# A minibinder against the edge strand and helix of HypA

Target, hydrogenase maturation factor HypA: MHELGILMEIVKTVEKFAVENQVDKIETLVLQIGEISSVIPEYMKKVYPAAVEDTMLENAELEIEILPANGLCLDCGKEFHATVCGGICPDCGSRNMKLVSGRDFFIKEIVCT

Starting binder, 79 residues: QPLRGRRQRFLFLLPLRPKEDDDDEDRVVPVGYYNLAYFYEDEQGRERVRAARVFIPPGASLEEAQRIIFRAFRELRAQ

Here is the predicted structure of the unmutated complex.
């Protein structure tokens, strides 16, 4: 499953961070996932326990925030929710737009004690 | 929300993208400034924050960006 491999890379990154910053216990991992990224949040949640077993994150909660895919109309300047509007500006009907968010995937925050 | 230990939070928005099979090992992190925040509780239980901006140069790999960001947090924590 693609999400399991991604979670294993996240665990490596977070453990490296914890060693380098002398972090003792991780309580929460917060991710931001763009709504049109290749990552499926429900699958991330499902495989998370297996991915973190026997790691520093084993008892850490996973929090996921979804970032909207917003577009900017290049003809009239309207910013709109691209997925809801089907890539069509709701004000002028133009398909001439660019995405300004929603493709990215981030580790947002690590909560520790 | 137990208050048994002193809470710390590291806010850093580290971009993660799966490596593609297109032979480009020079996957890059967007150039620019990244705002970092370190939140902690002092000995009196008050929430404190230390902040820094780090510059990720053009063409930085994910590994280079991690080194810059992680070092910055070590410095913030050591203040």
């Amino acid at each position: 499953m693609h999400e399991l491999g991604i979670l294993m890379e996240i665990v490596k990154t977070v453990e490296k961070f914890a060693v380098e910053n002398q972090v003792d216990k991780i309580e929460t991992l917060v991710l931001q996932i763009g709504e049109i990224s290749s990552v499926i949040p429900e699958y991330m949640k499902k495989v998370y326990p297996a991915a973190v077993e026997d790691t520093m994150l084993e008892n850490a909660e996973l929090e996921i925030e979804i970032l909207p895919a917003n577009g900017l109309c290049l003809d009239c300047g309207k910013e709109f929710h691209a997925t809801v509007c089907g890539g069509i500006c709701p004000d002028c009907g133009s398909r001439n737009m660019k995405l300004v968010s929603g493709r990215d995937f981030f580790i947002k925050e690590i909560v520790c004690t | 929300q137990p208050l048994r230990g002193r809470r710390q939070r590291f806010l850093f928005l580290l971009p993660l993208r799966p490596k593609e099979d297109d032979d480009d090992e020079d996957r890059v992190v967007p150039v620019g400034y990244y705002n970092l925040a370190y939140f902690y509780e002092d000995e009196q239980g008050r929430e404190r924050v230390r902040a820094a901006r780090v510059f990720i140069p053009p063409g930085a790999s994910l590994e280079e960006a991690q080194r810059i960001i992680f070092r910055a947090f070590r410095e913030l924590r050591a203040q």

The site combines the target's C-terminal strand, F105 to T113, with the neighbouring helix face, I6 to N21. Binder residues 8 to 16 run along that strand through backbone hydrogen bonds, while F70, F73, R74 and R77 of the binder's helix meet the target around F17 and N21. All structures and binding outcomes here are computed, not measured. Each variant is built on the template, the best design up to that point.

## The start of the binder's first strand

The first variant combines Q8→L and E63→K. Binder Q8 pairs its backbone with target C112, while E63, in the binder's helix, has no steady target contact. Versus the template, the pair is predicted to bind worse. No reliable pose emerges, and the effects of the two substitutions cannot be separated.

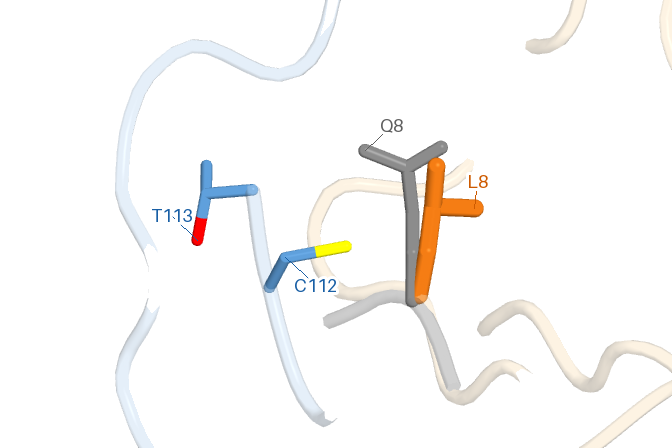
Q8→L beside target C112 and T113, with the old side chain gray, the new one orange and target residues blue. Here and below, any dashes link polar atoms that lie close in one sampled model; a bond that most other predictions lack is treated as absent in the text.

R7→I replaces a loop arginine that rests on target V111. This variant is predicted to perform on par with the template. Its placement is uncertain, so whether isoleucine keeps that contact is unknown. R7 stays.

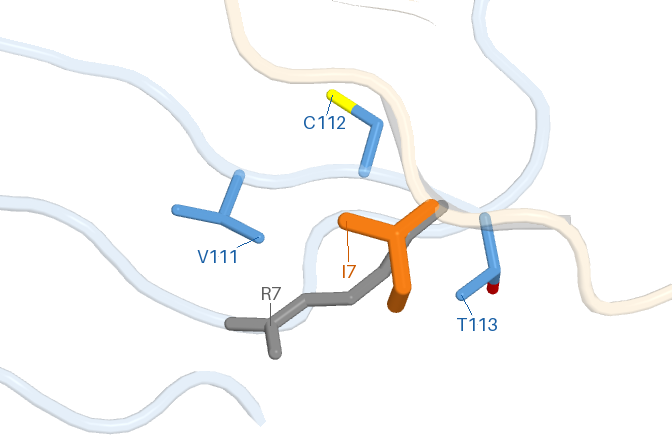
R7→I with target V111, C112 and T113.

Q8→Y puts an aromatic ring on the residue paired with target C112. When it is introduced, predicted binding improves. Y8 keeps the backbone bond and packs against target C112 and T113, and binder Q66 gains a hydrogen bond to target T13. The ring plausibly covers the strand's end better than glutamine does. This becomes the template.

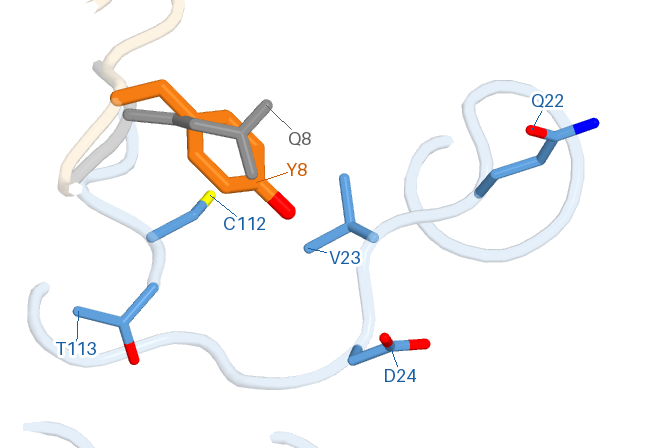
Q8→Y with target Q22, V23, D24, C112 and T113.

R6→L changes a loop residue that only grazes target C112 and T113. The binder bearing it is predicted to stick far worse than the template. The model cannot place it with confidence, and such a faint original contact does not explain the drop.

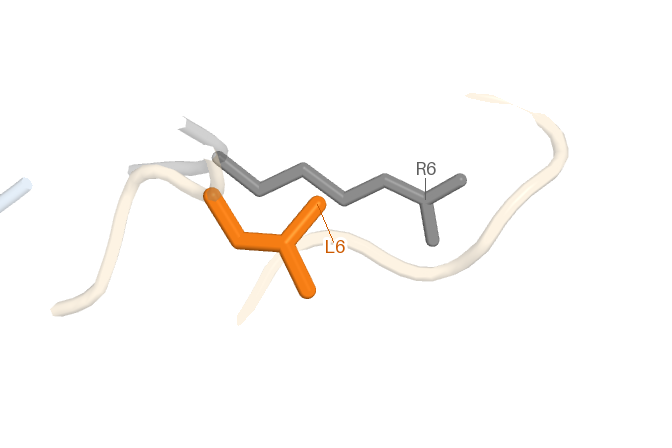
R6→L, with no target residue near enough to be drawn.

Y8→M and Q66→E come together. Y8 lies against target C112 and T113, and Q66, in the binder's helix, hydrogen-bonds to target T13. With both applied, the interaction should weaken. M8 keeps its C112 contacts but loses T113, and binder F70 loses a backbone hydrogen bond to target N21. E66 retains the T13 bond, packs there and adds a salt bridge to target K16, yet the pair is not carried forward.

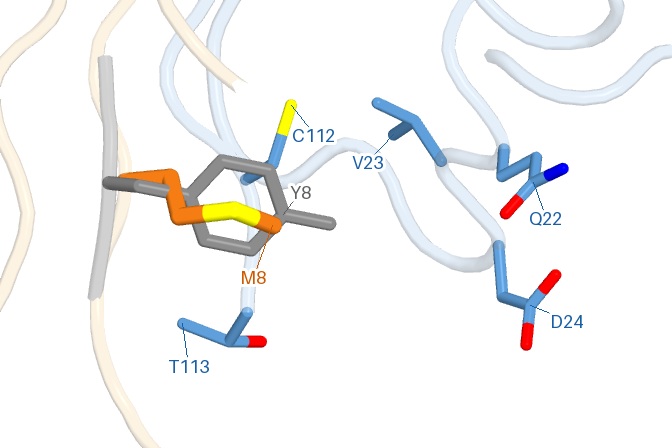
Y8→M with target Q22, V23, D24, C112 and T113.

Next, Y8→M alone replaces the ring on target C112 and T113. Versus the template, it is predicted to bind worse. M8 touches both residues this time, but the bond from binder F70 to target N21 again disappears. Methionine is thus enough to cause a decline, perhaps because a flexible chain braces this corner less well than a ring.

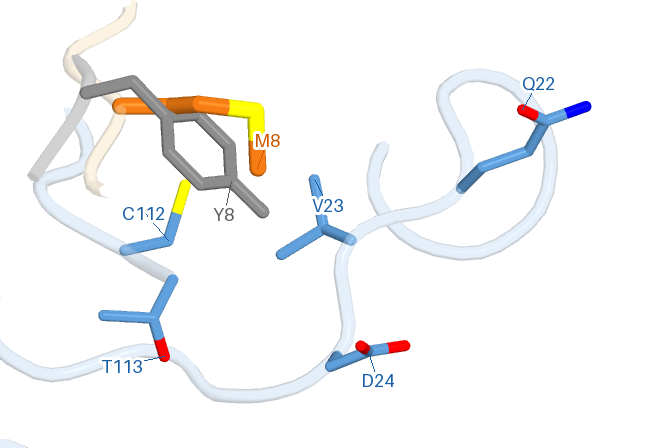
Y8→M on its own, with target Q22, V23, D24, C112 and T113.

## The surface around target F17 and N21

R77→Q shortens and neutralizes a residue near the end of the binder's helix that hydrogen-bonds to the backbone of target N21. The variant is predicted to perform worse than the template. Without a trustworthy pose, the cause stays open.

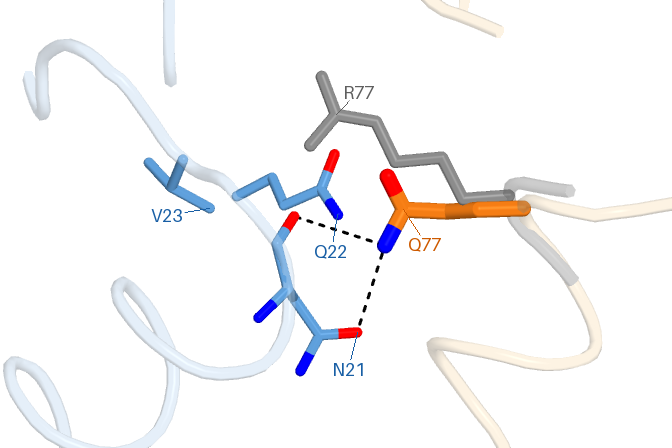
R77→Q with target N21, Q22 and V23.

F12→M is then combined with R77→Q. Binder F12, in the loop extending the first strand, touches target F17, I107, K108 and E109, while R77 reaches the N21 backbone. When both are introduced, predicted binding improves, and both enter the template. M12 keeps the backbone bond to K108 and settles among target F17, I107 and I110. Q77 bonds to both the backbone and side chain of N21. Elsewhere, binder L16 gains target F106, and binder Q66 lets go of target T13. Methionine may fit this hydrophobic groove more easily than a rigid ring.

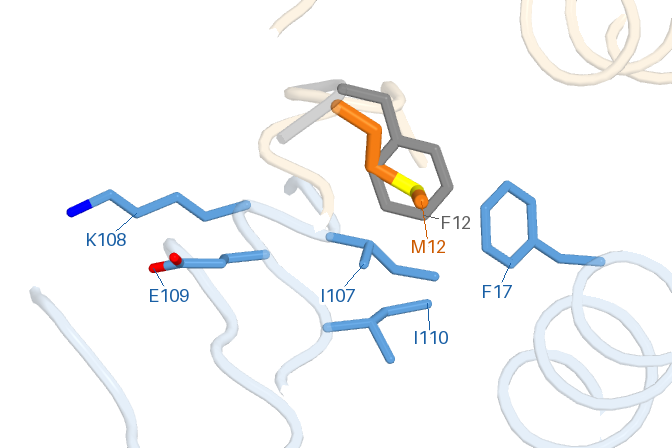
F12→M with target F17, I107, K108, E109 and I110.

Q77→R reverses the substitution at the residue now bonded to target N21. The binder bearing it is expected to stick as well as the template. R77 keeps only the bond to the N21 backbone, so the side-chain bond seems to matter little, which points to M12 as the source of the previous gain. Q77 stays.

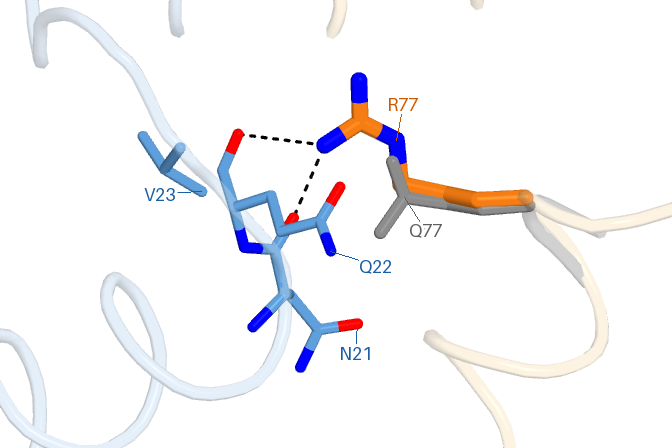
Q77→R with target N21, Q22 and V23.

## The binder's third strand

V49→R places a charge on a binder residue with no steady target contact. When it is applied, binding should strengthen. R49 makes no steady contact either, so the interface offers no explanation, though an effect on the binder's fold or overall charge is possible. R49 joins the template.

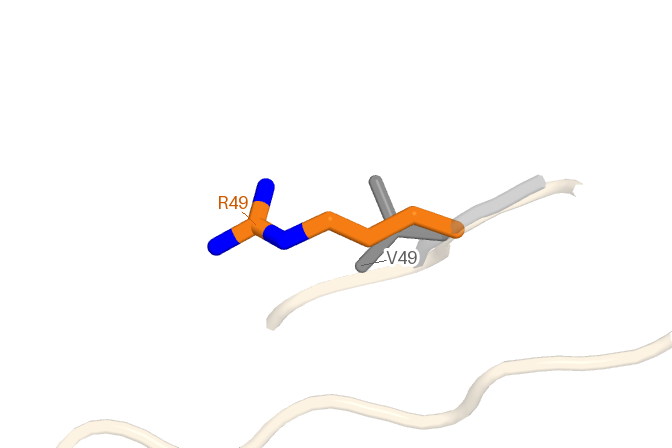
V49→R, with no target residue within drawing range.

## Along the target's strand and helix

L16→I alters a binder loop residue that pairs its backbone with target F105 and packs against I10, F105, F106 and I107. Versus the template, it is predicted to bind equally well. I16 keeps all but F106. Binder F10 gains target I110, while binder P18 loses target F105. Either aliphatic shape apparently suits this patch, and L16 is retained.

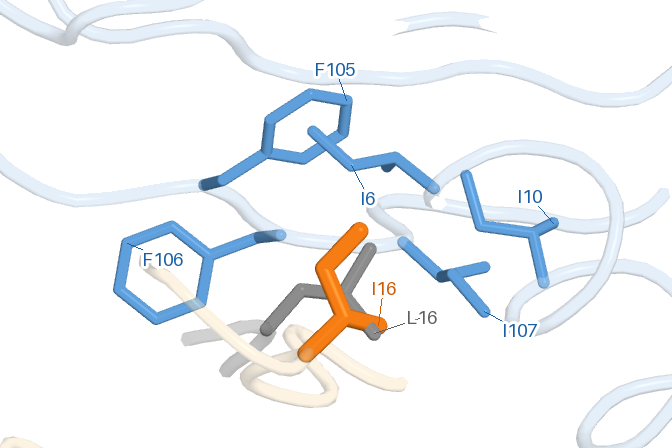
L16→I with target I6, I10, F105, F106 and I107.

L11→F enlarges a binder strand residue lying against target K108. The variant is predicted to perform worse than the template. F11 still touches K108, but its neighbours slip: R9 loses packing with target E109, M12 with I107, and L13 loses its backbone bond to K108. The bulkier ring may disturb the strand pairing.

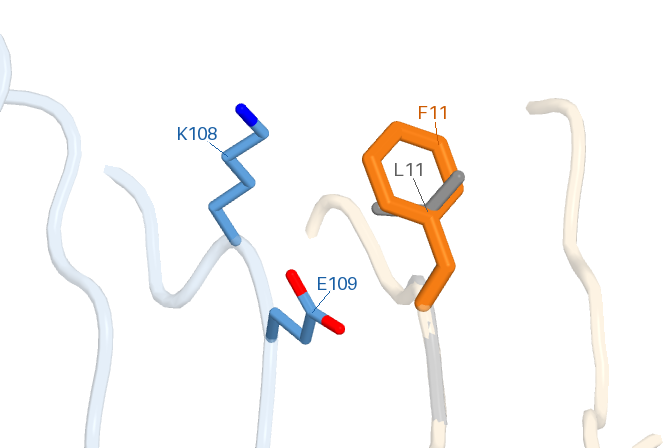
L11→F with target K108 and E109.

F73→Y adds a hydroxyl to the binder helix residue that packs against target F17. When it is introduced, predicted binding declines sharply. Y73 still meets F17, but binder M12 loses target I107 and binder P18 loses target F105. The hydroxyl gains no hydrogen bond to the target and is probably costly in this tight, nonpolar setting.

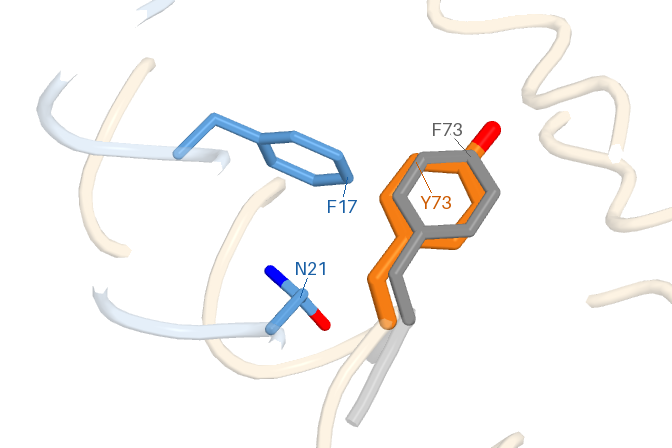
F73→Y with target F17 and N21.

L16→I returns alongside L62→Q. L16 lies on target I10 and F105 to I107, while L62, in the binder's helix, has no steady target contact. The binder bearing both is predicted to stick better, and it becomes the template. Q62 hydrogen-bonds to target E9, and I16 keeps F105 and I107. Binder F10 gains target N21 and I110, and P30 gains D104, while P18 loses F105 and R74 loses its bond to the N21 backbone. Since L16→I alone made no difference, the amide facing E9 is the likelier contributor, though it is not tested separately.

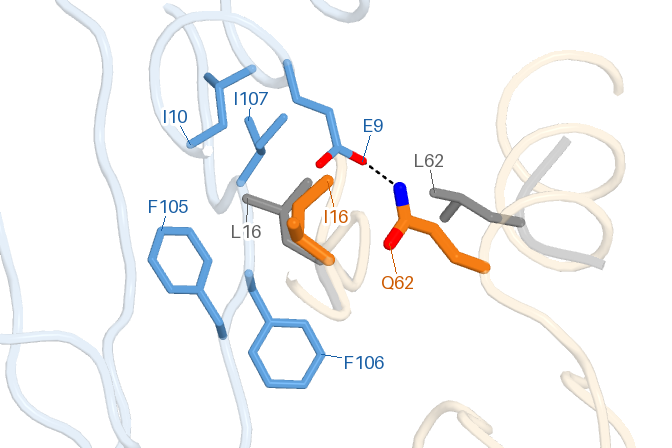
L16→I and L62→Q with target E9, I10, F105, F106 and I107.

## Charged contacts and the central groove

E20→D and R74→K each keep their charge. The binder's own E20, in a loop, just brushes target S38, while binder R74 forms a salt bridge with target E20. With both applied, binding should persist unchanged. Neither new residue makes a steady target contact, suggesting that this salt bridge contributes little. The template is kept.

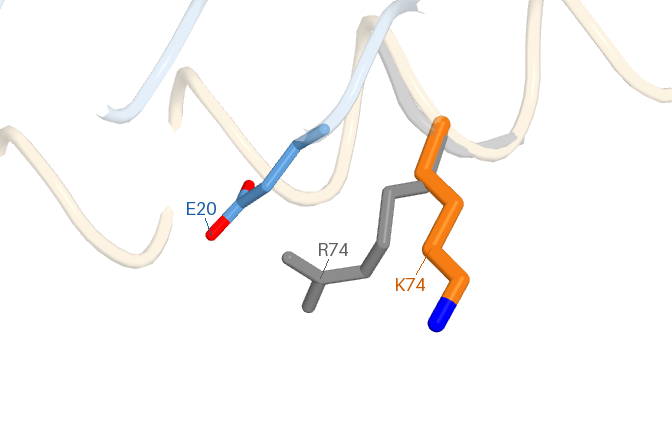
R74→K with target E20.

M12→F restores the ring at the binder position now packed against target F17 and I110. Versus the template, it is predicted to bind worse. F12 keeps the K108 backbone bond and touches I107 and I110, but not F17. Despite gains by binder L11, L13 and R74, binder F10 loses target N21 and I110, and R9 loses packing with E109. This isolates the preference for methionine, which probably leaves F10 more room.

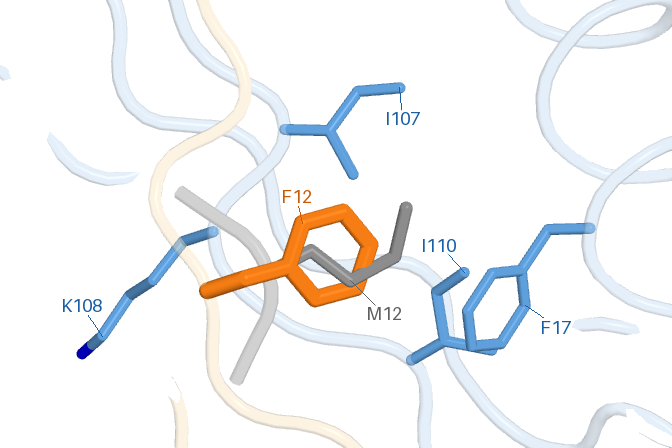
M12→F with target F17, I107, K108 and I110.

R9→N changes a binder strand residue that packs against target E109 and V111 and forms a salt bridge with E109. The variant is predicted to perform far worse than the template. N9 only skims K108 and E109. Binder R27 picks up a salt bridge to target E9, but F10 loses target N21, and both R17 and P30 lose target D104. Asparagine likely lacks the reach and charge to hold the strands together here, so R9 stays.

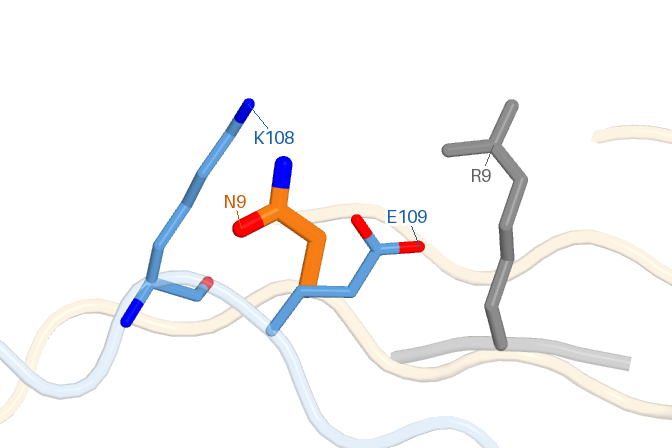
R9→N with target K108 and E109, the old binder laid onto the new pose.

## The resulting complex

The best design carries Q8→Y, F12→M, L16→I, V49→R, L62→Q and R77→Q. It is predicted to bind far better than the start, with a confidently modelled interface.

Final binder: QPLRGRRYRFLMLLPIRPKEDDDDEDRVVPVGYYNLAYFYEDEQGRERRRAARVFIPPGASQEEAQRIIFRAFRELQAQ

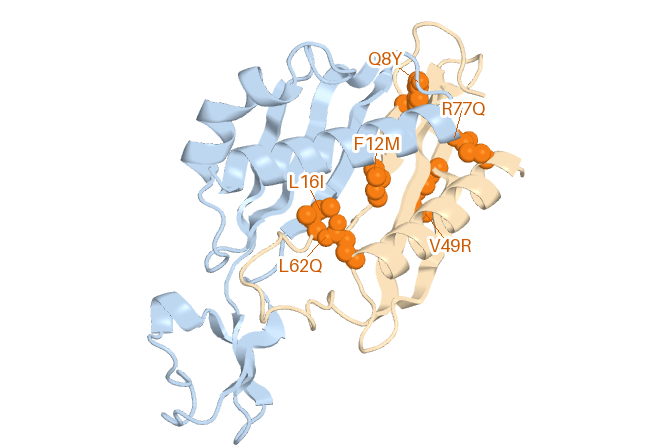
The whole final complex, with the target pale blue, the binder pale orange and side chains that differ from the start as orange spheres.

## What HypA wants from a binder

The predictions favor a binder whose residues 8 to 16 pair backbone to backbone with the target's C-terminal strand. Along it they favor tyrosine at 8 over target C112 and T113, a long positive side chain at 9 for target E109, and leucine rather than phenylalanine at 11. Flexible methionine at 12 shares the groove by target F17 and I110 with binder F10, which is never varied. Leucine or isoleucine serves at 16.

On the binder's helix, they favor phenylalanine at 73 against target F17 and probably glutamine at 62 facing target E9. Position 77 accepts arginine or glutamine once M12 is present, and the salt bridge from 74 appears dispensable. Arginines at 6 and 49 are favored for reasons the contacts do not reveal. The largest predicted losses, and so the changes most worth avoiding, are asparagine at 9, a hydroxyl on the ring at 73 and leucine at 6.